Interviewer: How does a small helical binder grip a surface that is mostly charge? This site, on a ribosomal subunit interface protein from Bacteroidota, has a lysine-rich helix, an acidic stretch and an exposed phenylalanine.

The target sequence is: MKVNIQSVGFTAQSRLLEFVEQKVGKLQKFEDRIEGAEVYLKLESGQEERKVAEIKLLVSGEDLFASKQANSFEEATDGATEALRRQLLKRKGKLND

The starting minibinder, 63 residues long, is: SKEIREQLLDITLELINRVDDLIDEAAEAEDEEGAGELEAIFTRIRRILIRLYVFIVRWEEQQ

The two are predicted to dock like this:
């Protein structure tokens, strides 16, 4: 899938981009209809240690969204992809019924 | 030193990806005894590996 990553107000290093792309890309195994993902990496106002990862999965029919805040973007991304994995599995079960 | 840091980052990321695969395999093996416990253990291992990855990245940035 295509993964578009935007860092808001800072420049993300290549290692961070690689981590995010790999984590988000693995979601494709749960849903063939994923067309892409939009990832927004943000710093919470006033504190550099509060990092937010917002992920929107572009899925045919209805997009899915998760947002997590953590001490690192890697941890926030892991939490957001875990939430999206649960949404995808739940949606797949509902569609099969 | 730079070589060691980059090797550690590459290895740690590969381990994270492998553990993710093991988590999914354990979840798919729902009818086997202990599969749920294995899934939980690997999830904890993944989170530790991510913290290690973040530590190495921060260490690299300070060099």
């Amino acid at each position: 899938m295509k993964v578009n990553i935007q860092s808001v107000g800072f420049t993300a290093q290549s290692r961070l981009l690689e981590f995010v792309e790999q984590k988000v890309g693995k979601l494709q195994k749960f849903e063939d209809r994923i067309e892409g993902a939009e990832v927004y990496l943000k710093l919470e106002s006033g504190q550099e240690e509060r990092k937010v990862a917002e992920i929107k999965l572009l899925v045919s029919g209805e997009d899915l969204f998760a947002s997590k805040q953590a001490n690192s973007f890697e941890e926030a991304t892991d939490g957001a992809t875990e939430a999206l994995r649960r949404q995808l599995l739940k949606r797949k079960g509902k569609l099969n019924d | 030193s730079k070589e060691i840091r980059e090797q550690l980052l590459d290895i740690t990321l590969e381990l994270i990806n492998r553990v993710d695969d093991l988590i999914d395999e354990a979840a798919e093996a729902e009818d086997e005894e202990g599969a749920g416990e294995l899934e939980a253990i690997f999830t904890r291992i993944r989170r530790i590996l991510i913290r290690l990855y973040v530590f190495i990245v921060r260490w690299e940035e300070q060099q």

Designer: All the structures and binding effects here come from computer prediction, not laboratory measurement. The binder's first helix sets D20, D21 and D24 against target K23, K26 and K29. Its second brings R46 and R47 to the target's acidic stretch, and I50 and Y53 to target F19. This design is our initial baseline.

Interviewer: Is Y53Q/V54S harmful or helpful?

Designer: Very harmful, the prediction suggests. Y53 rests against target F19 and E74, and V54 against target S72 and E74. With smaller, polar replacements, the candidate finds no reliable docking position. Lost nonpolar packing is a likely cause, though the two mutations can't be separated.

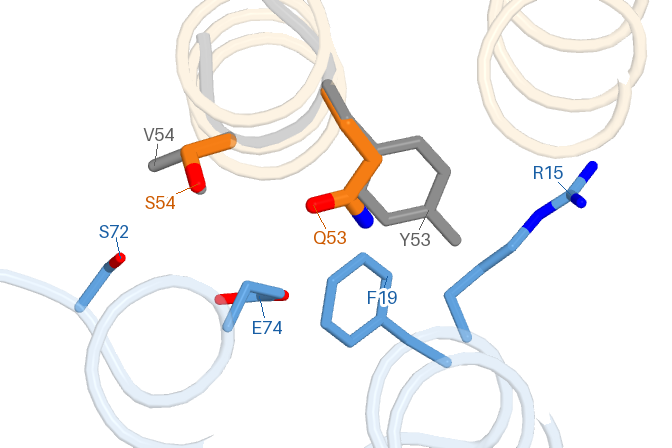
Y53Q/V54S laid onto the earlier pose, with old side chains gray, new ones orange, and target R15, F19, S72 and E74 blue. The close-ups each come from a single predicted structure, whose polar contacts are dashed; the description keeps to bonds found in a majority of the models.

Interviewer: Would E28H make a stronger or weaker binder?

Designer: Neither; predicted binding is comparable. Glutamate and histidine both lack a lasting contact here. Target R15 trades binder D10 for E6 and E60, to no evident advantage.

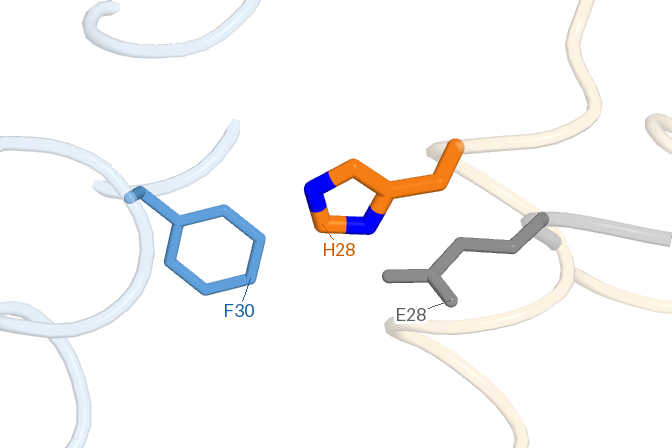
E28H, shown with target F30.

Interviewer: Say we engineer in R46W/V57I. Gain, loss, or no real change?

Designer: A large predicted loss. R46 forms salt bridges with target D78 and E82, while V57 has no regular partner. The candidate no longer docks convincingly. I suspect the bulky, uncharged tryptophan, but this pair alone can't establish that.

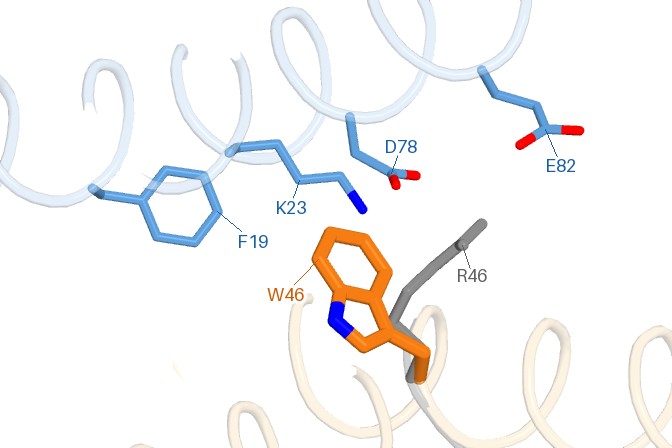
R46W, with target F19, K23, D78 and E82.

Interviewer: Does R47P favor or disfavor binding?

Designer: It does neither in the model. R47's salt bridge to target E82 disappears, and proline supplies nothing in return. That bridge seems dispensable, perhaps because R46 also reaches E82. Proline usually strains helices, so this tolerance deserves caution.

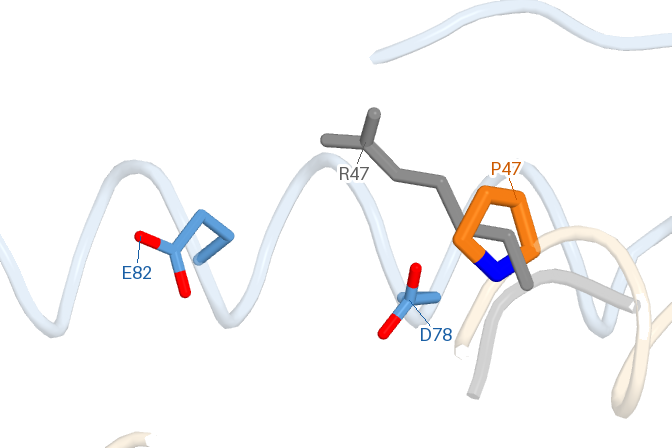
R47P, with target D78 and E82.

Interviewer: After V57S, how well does the candidate bind?

Designer: Probably about as well as before, going by the prediction. Valine has no steady partner and serine only grazes target E74, so little seems at stake.

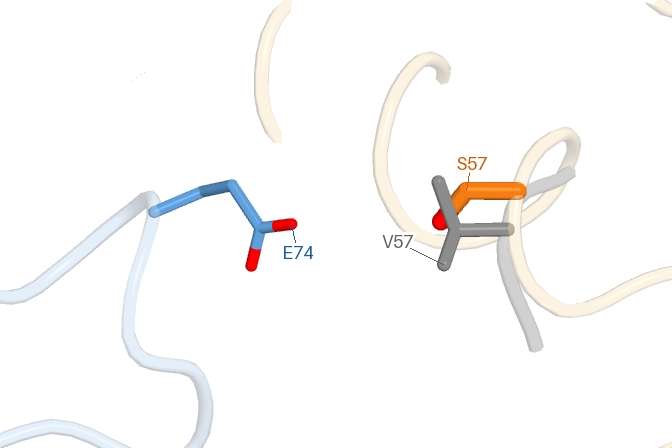
V57S, with target E74.

Interviewer: Should E6Q/E61H be considered a gain-of-binding variant?

Designer: No, it is predicted to be neutral. Faint contacts become hydrogen bonds, Q6 to target R15 and H61 to target Q13, while R15 swaps binder D10 for E60. Such exposed bonds compete with water and may add little. The starting design remains the baseline.

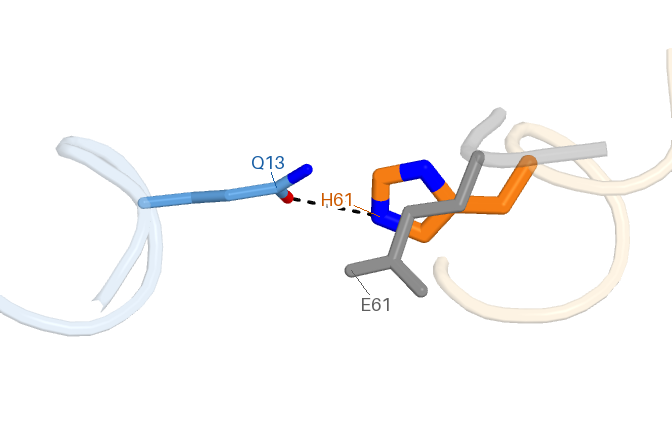
E61H, with target Q13.

Interviewer: Is D21E harmful or helpful?

Designer: Helpful, the model says, and it becomes the baseline. Oddly, D21's salt bridges to target K26 and K29 vanish, and the longer glutamate holds no steady contact. Binder N17 gains a hydrogen bond to K26, and target R15 trades D10 for E6 and E60. That trade also occurs with the neutral E28H, so the contacts don't fully explain the gain. Glutamate's greater liking for helices may contribute.

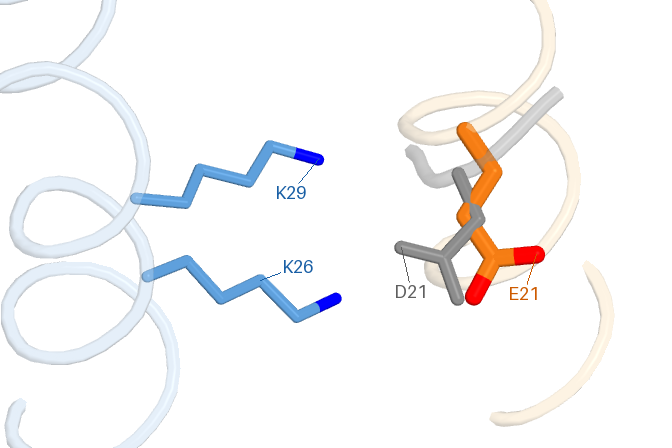
D21E, with target K26 and K29.

Interviewer: Would R51E/R58Y make it stronger or weaker?

Designer: Much weaker, by prediction. R51 pairs with target E75, so the reversal puts acid beside acid. R58 sits near the like-charged target K51 but hydrogen-bonds to the backbone of target N71; tyrosine merely brushes target E74. Repulsion and the lost bond could both contribute.

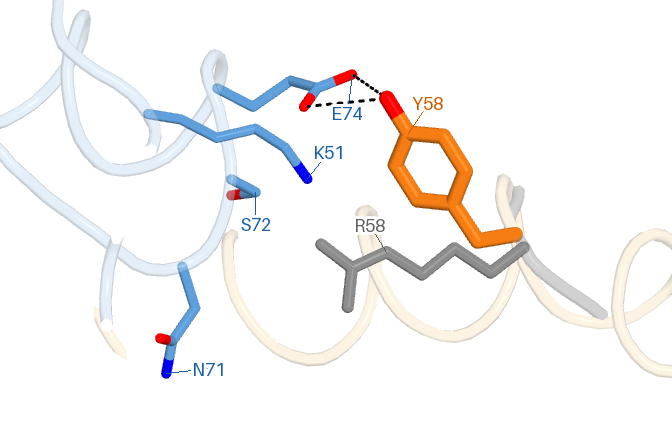
R58Y, with target K51, N71, S72 and E74.

Interviewer: Say we introduce L9I/E25D. Gain, loss, or no real change?

Designer: A predicted gain, so both join D21E in the baseline. Isoleucine lies against target R15, as leucine does, and position 25 stays out of contact. Binder D20 gains a salt bridge to target K26, while R58 moves away from target K51 and N71, and E60 releases R15. This candidate can't tell us which mutation matters.

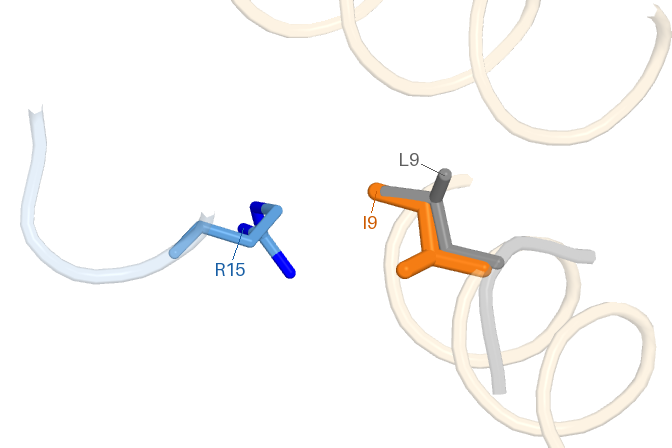
L9I, with target R15.

Interviewer: Does I23L/V57I favor or disfavor binding?

Designer: It disfavors binding in the prediction. Binder position 23 skims target R85 either way, and position 57, which in this baseline leans on target R15, still does. R58 returns toward target K51 and N71, but the contacts offer no clear explanation.

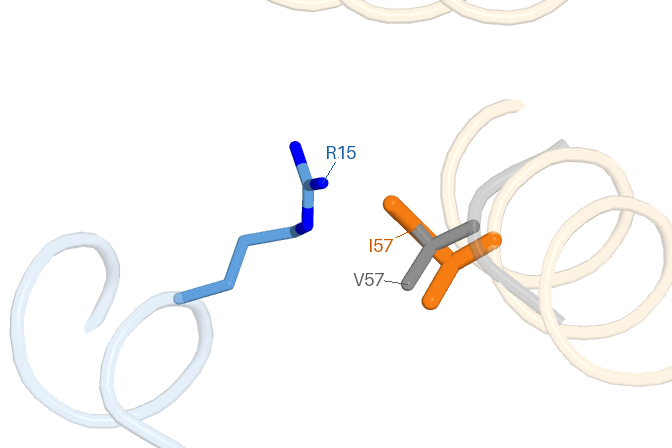
V57I, with target R15.

Interviewer: After L13V, how well does it bind?

Designer: It is expected to bind about as well as the baseline. Leucine reaches target F19 and the shorter valine doesn't. Binder Y53 also covers that ring, which may cushion the loss. We keep L13.

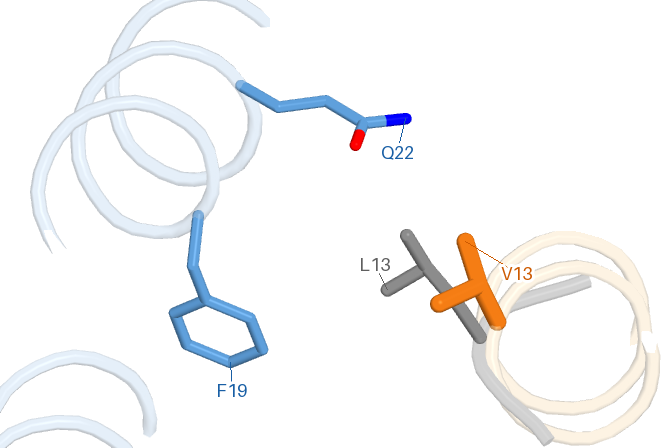
L13V, with target F19 and Q22.

Interviewer: Is E28H/Y53F a gain-of-binding variant?

Designer: No, it loses predicted binding. H28 stays out of contact, and F53 keeps tyrosine's packing on target F19 and E74 while adding R15. However, binder D20 loses target K26, and D10 regains R15 but nears the like-charged target E18. The missing hydroxyl may matter, although E28H is known to be neutral only in the starting design's prediction.

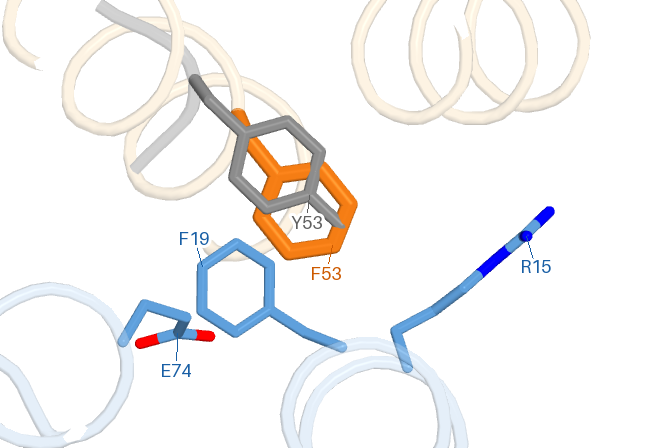
Y53F, with target R15, F19 and E74.

Interviewer: Is D20Y/E28H harmful or helpful?

Designer: Harmful, according to the model. D20 bridges target K23 and K26, whereas tyrosine only brushes target K23, F30 and R85. Binder N17 also loses its hydrogen bonds to target Q22 and K26. With H28 again out of contact, the likelier cause is removing a compact acid from beside the lysines.

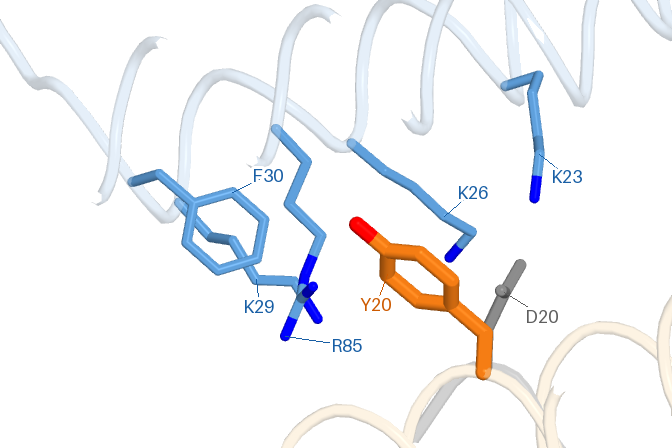
D20Y, with target K23, K26, K29, F30 and R85.

Interviewer: With R46Y, stronger or weaker?

Designer: Far weaker, as predicted binding goes. Tyrosine hydrogen-bonds to target K23 and D78 and removes a like-charge encounter with K23, but it gives up the salt bridges to target D78 and E82. Binder R47 loses E82 too, and I50 loses packing on target E74 and D78. Together with the tryptophan candidate, this suggests that an aromatic ring can't stand in for arginine here.

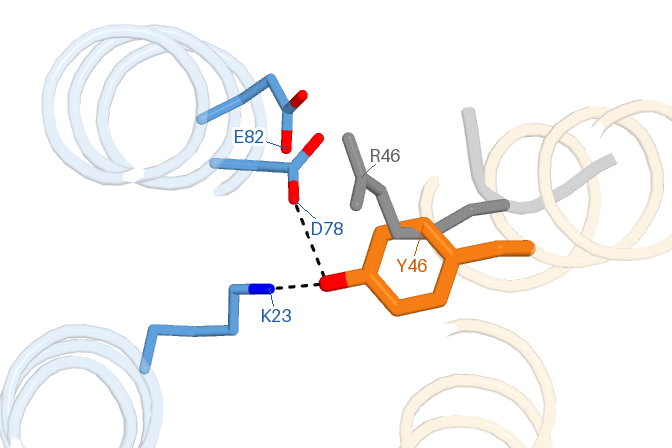
R46Y, with target K23, D78 and E82.

Interviewer: Say we put in I50D. Gain, loss, or no real change?

Designer: A large computed loss. I50 nestles against target E74, E75 and D78, and with aspartate no dependable complex emerges. Acidic side chains have nonpolar stems that isoleucine can cover. Aspartate presumably forfeits that packing and pushes negative charge into an already negative patch.

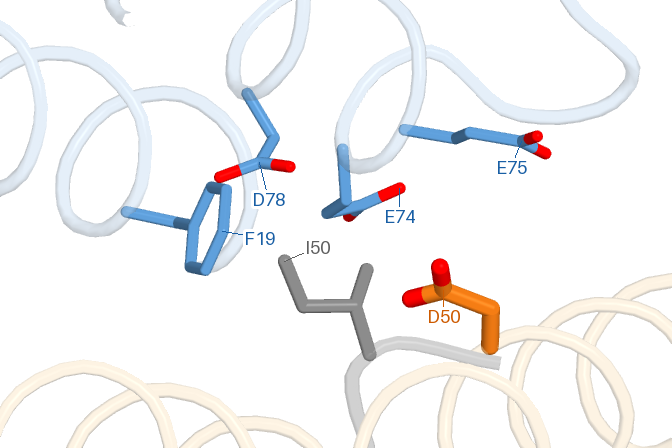
I50D, with target F19, E74, E75 and D78.

Interviewer: Does L13V/D20Y favor or disfavor binding?

Designer: The model strongly disfavors it. V13 leaves target F19 and just grazes Q22. Y20 gives up the bridges to target K23 and K26, and binder N17 again loses its hydrogen bonds. L13V alone is neutral, so L13's packing may matter more once the neighboring polar contacts are gone.

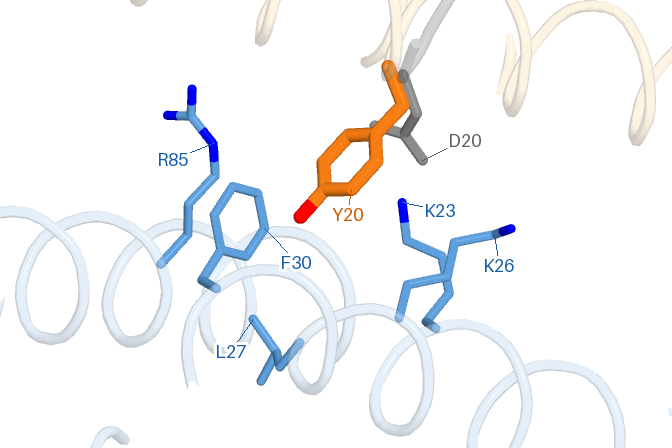
D20Y, with target K23, K26, L27, F30 and R85.

Interviewer: After E28H/I41R, how well does it bind?

Designer: Probably less well, by the prediction. H28 now grazes target F30, and position 41 has no steady target contact with either residue. Yet binder N17 loses target Q22, R47 loses target E82, and E39 drifts near that same acid. Arginine might disturb the packing between the binder's own helices, but that is conjecture.

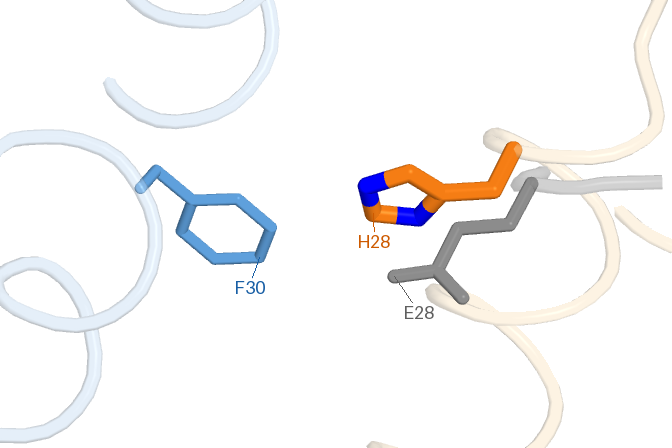
E28H, with target F30.

Interviewer: Should E39K count as a gain-of-binding variant?

Designer: No, it is expected to lose binding. E39 forms a salt bridge with target R85, and lysine puts a positive charge there instead. Binder R47 also lets go of target E82. Turning attraction into repulsion is the simplest reading.

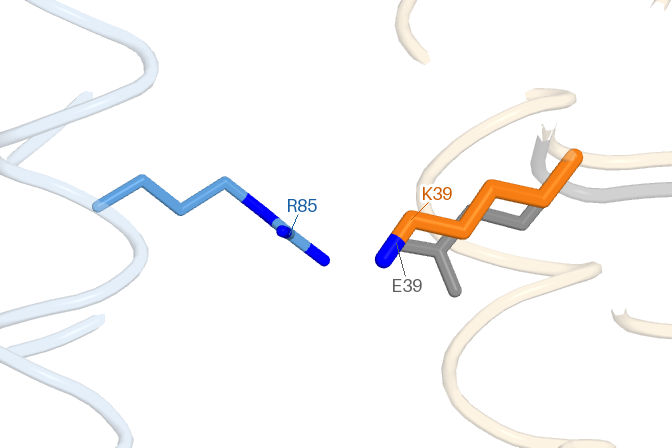
E39K, with target R85.

Interviewer: Is I9L harmful or helpful?

Designer: Harmful, the prediction indicates. Isoleucine sits firmly against target R15, while the restored leucine makes only glancing contact. Binder R58 and E60 resume their earlier contacts. This isolates position 9: isoleucine is preferred in this background, perhaps because its branching better fits the arginine's stem.

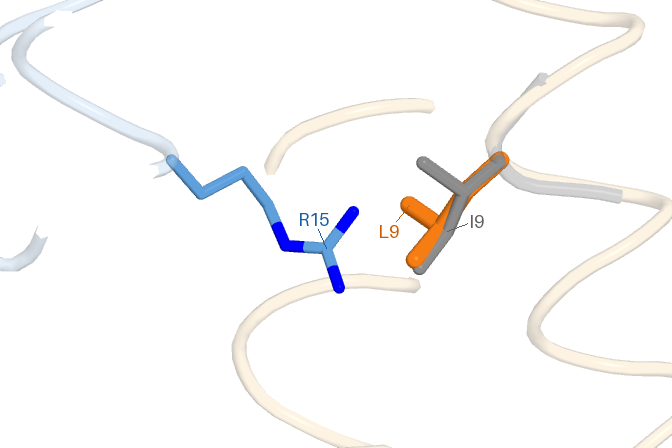
I9L, with target R15.

Interviewer: Which design comes out best overall?

Designer: The one carrying L9I/D21E/E25D. It is predicted to bind far better than the start, and its interface is modelled with confidence.

Its sequence is: SKEIREQLIDITLELINRVDELIDDAAEAEDEEGAGELEAIFTRIRRILIRLYVFIVRWEEQQ

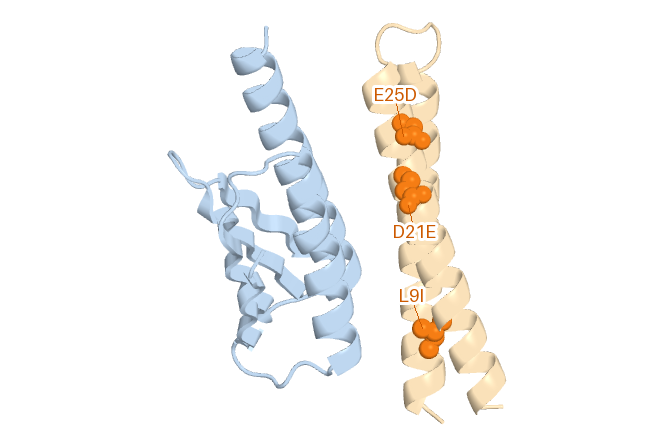
The final complex, with the target pale blue, the binder pale orange, and side chains that differ from the start as orange spheres.

Interviewer: What does this target want from a binder?

Designer: The predictions favor nonpolar packing flanked by matched charges. On the second helix, that means arginine at 46 for target D78 and E82, and a hydrophobic side chain like I50 against target E74, E75 and D78. They also favor keeping Y53 and V54 over target F19, E74 and S72, though the evidence there comes from paired mutations. Binder E39 suits target R85, and R51 probably suits target E75.

On the first helix, they favor isoleucine at 9 against target R15, glutamate at 21, and D20 and N17 facing target K23, K26 and Q22. D24 also bridges target K29 and R85, but is never varied. Binder positions 13, 47 and 57 each tolerate a lone substitution.

The changes to avoid are aromatic rings at 46 and probably 20, an acid at 50 and probably 51, a positive charge at 39, and making 53 and 54 both smaller and polar. Extra hydrogen bonds alone are no assurance of better predicted binding.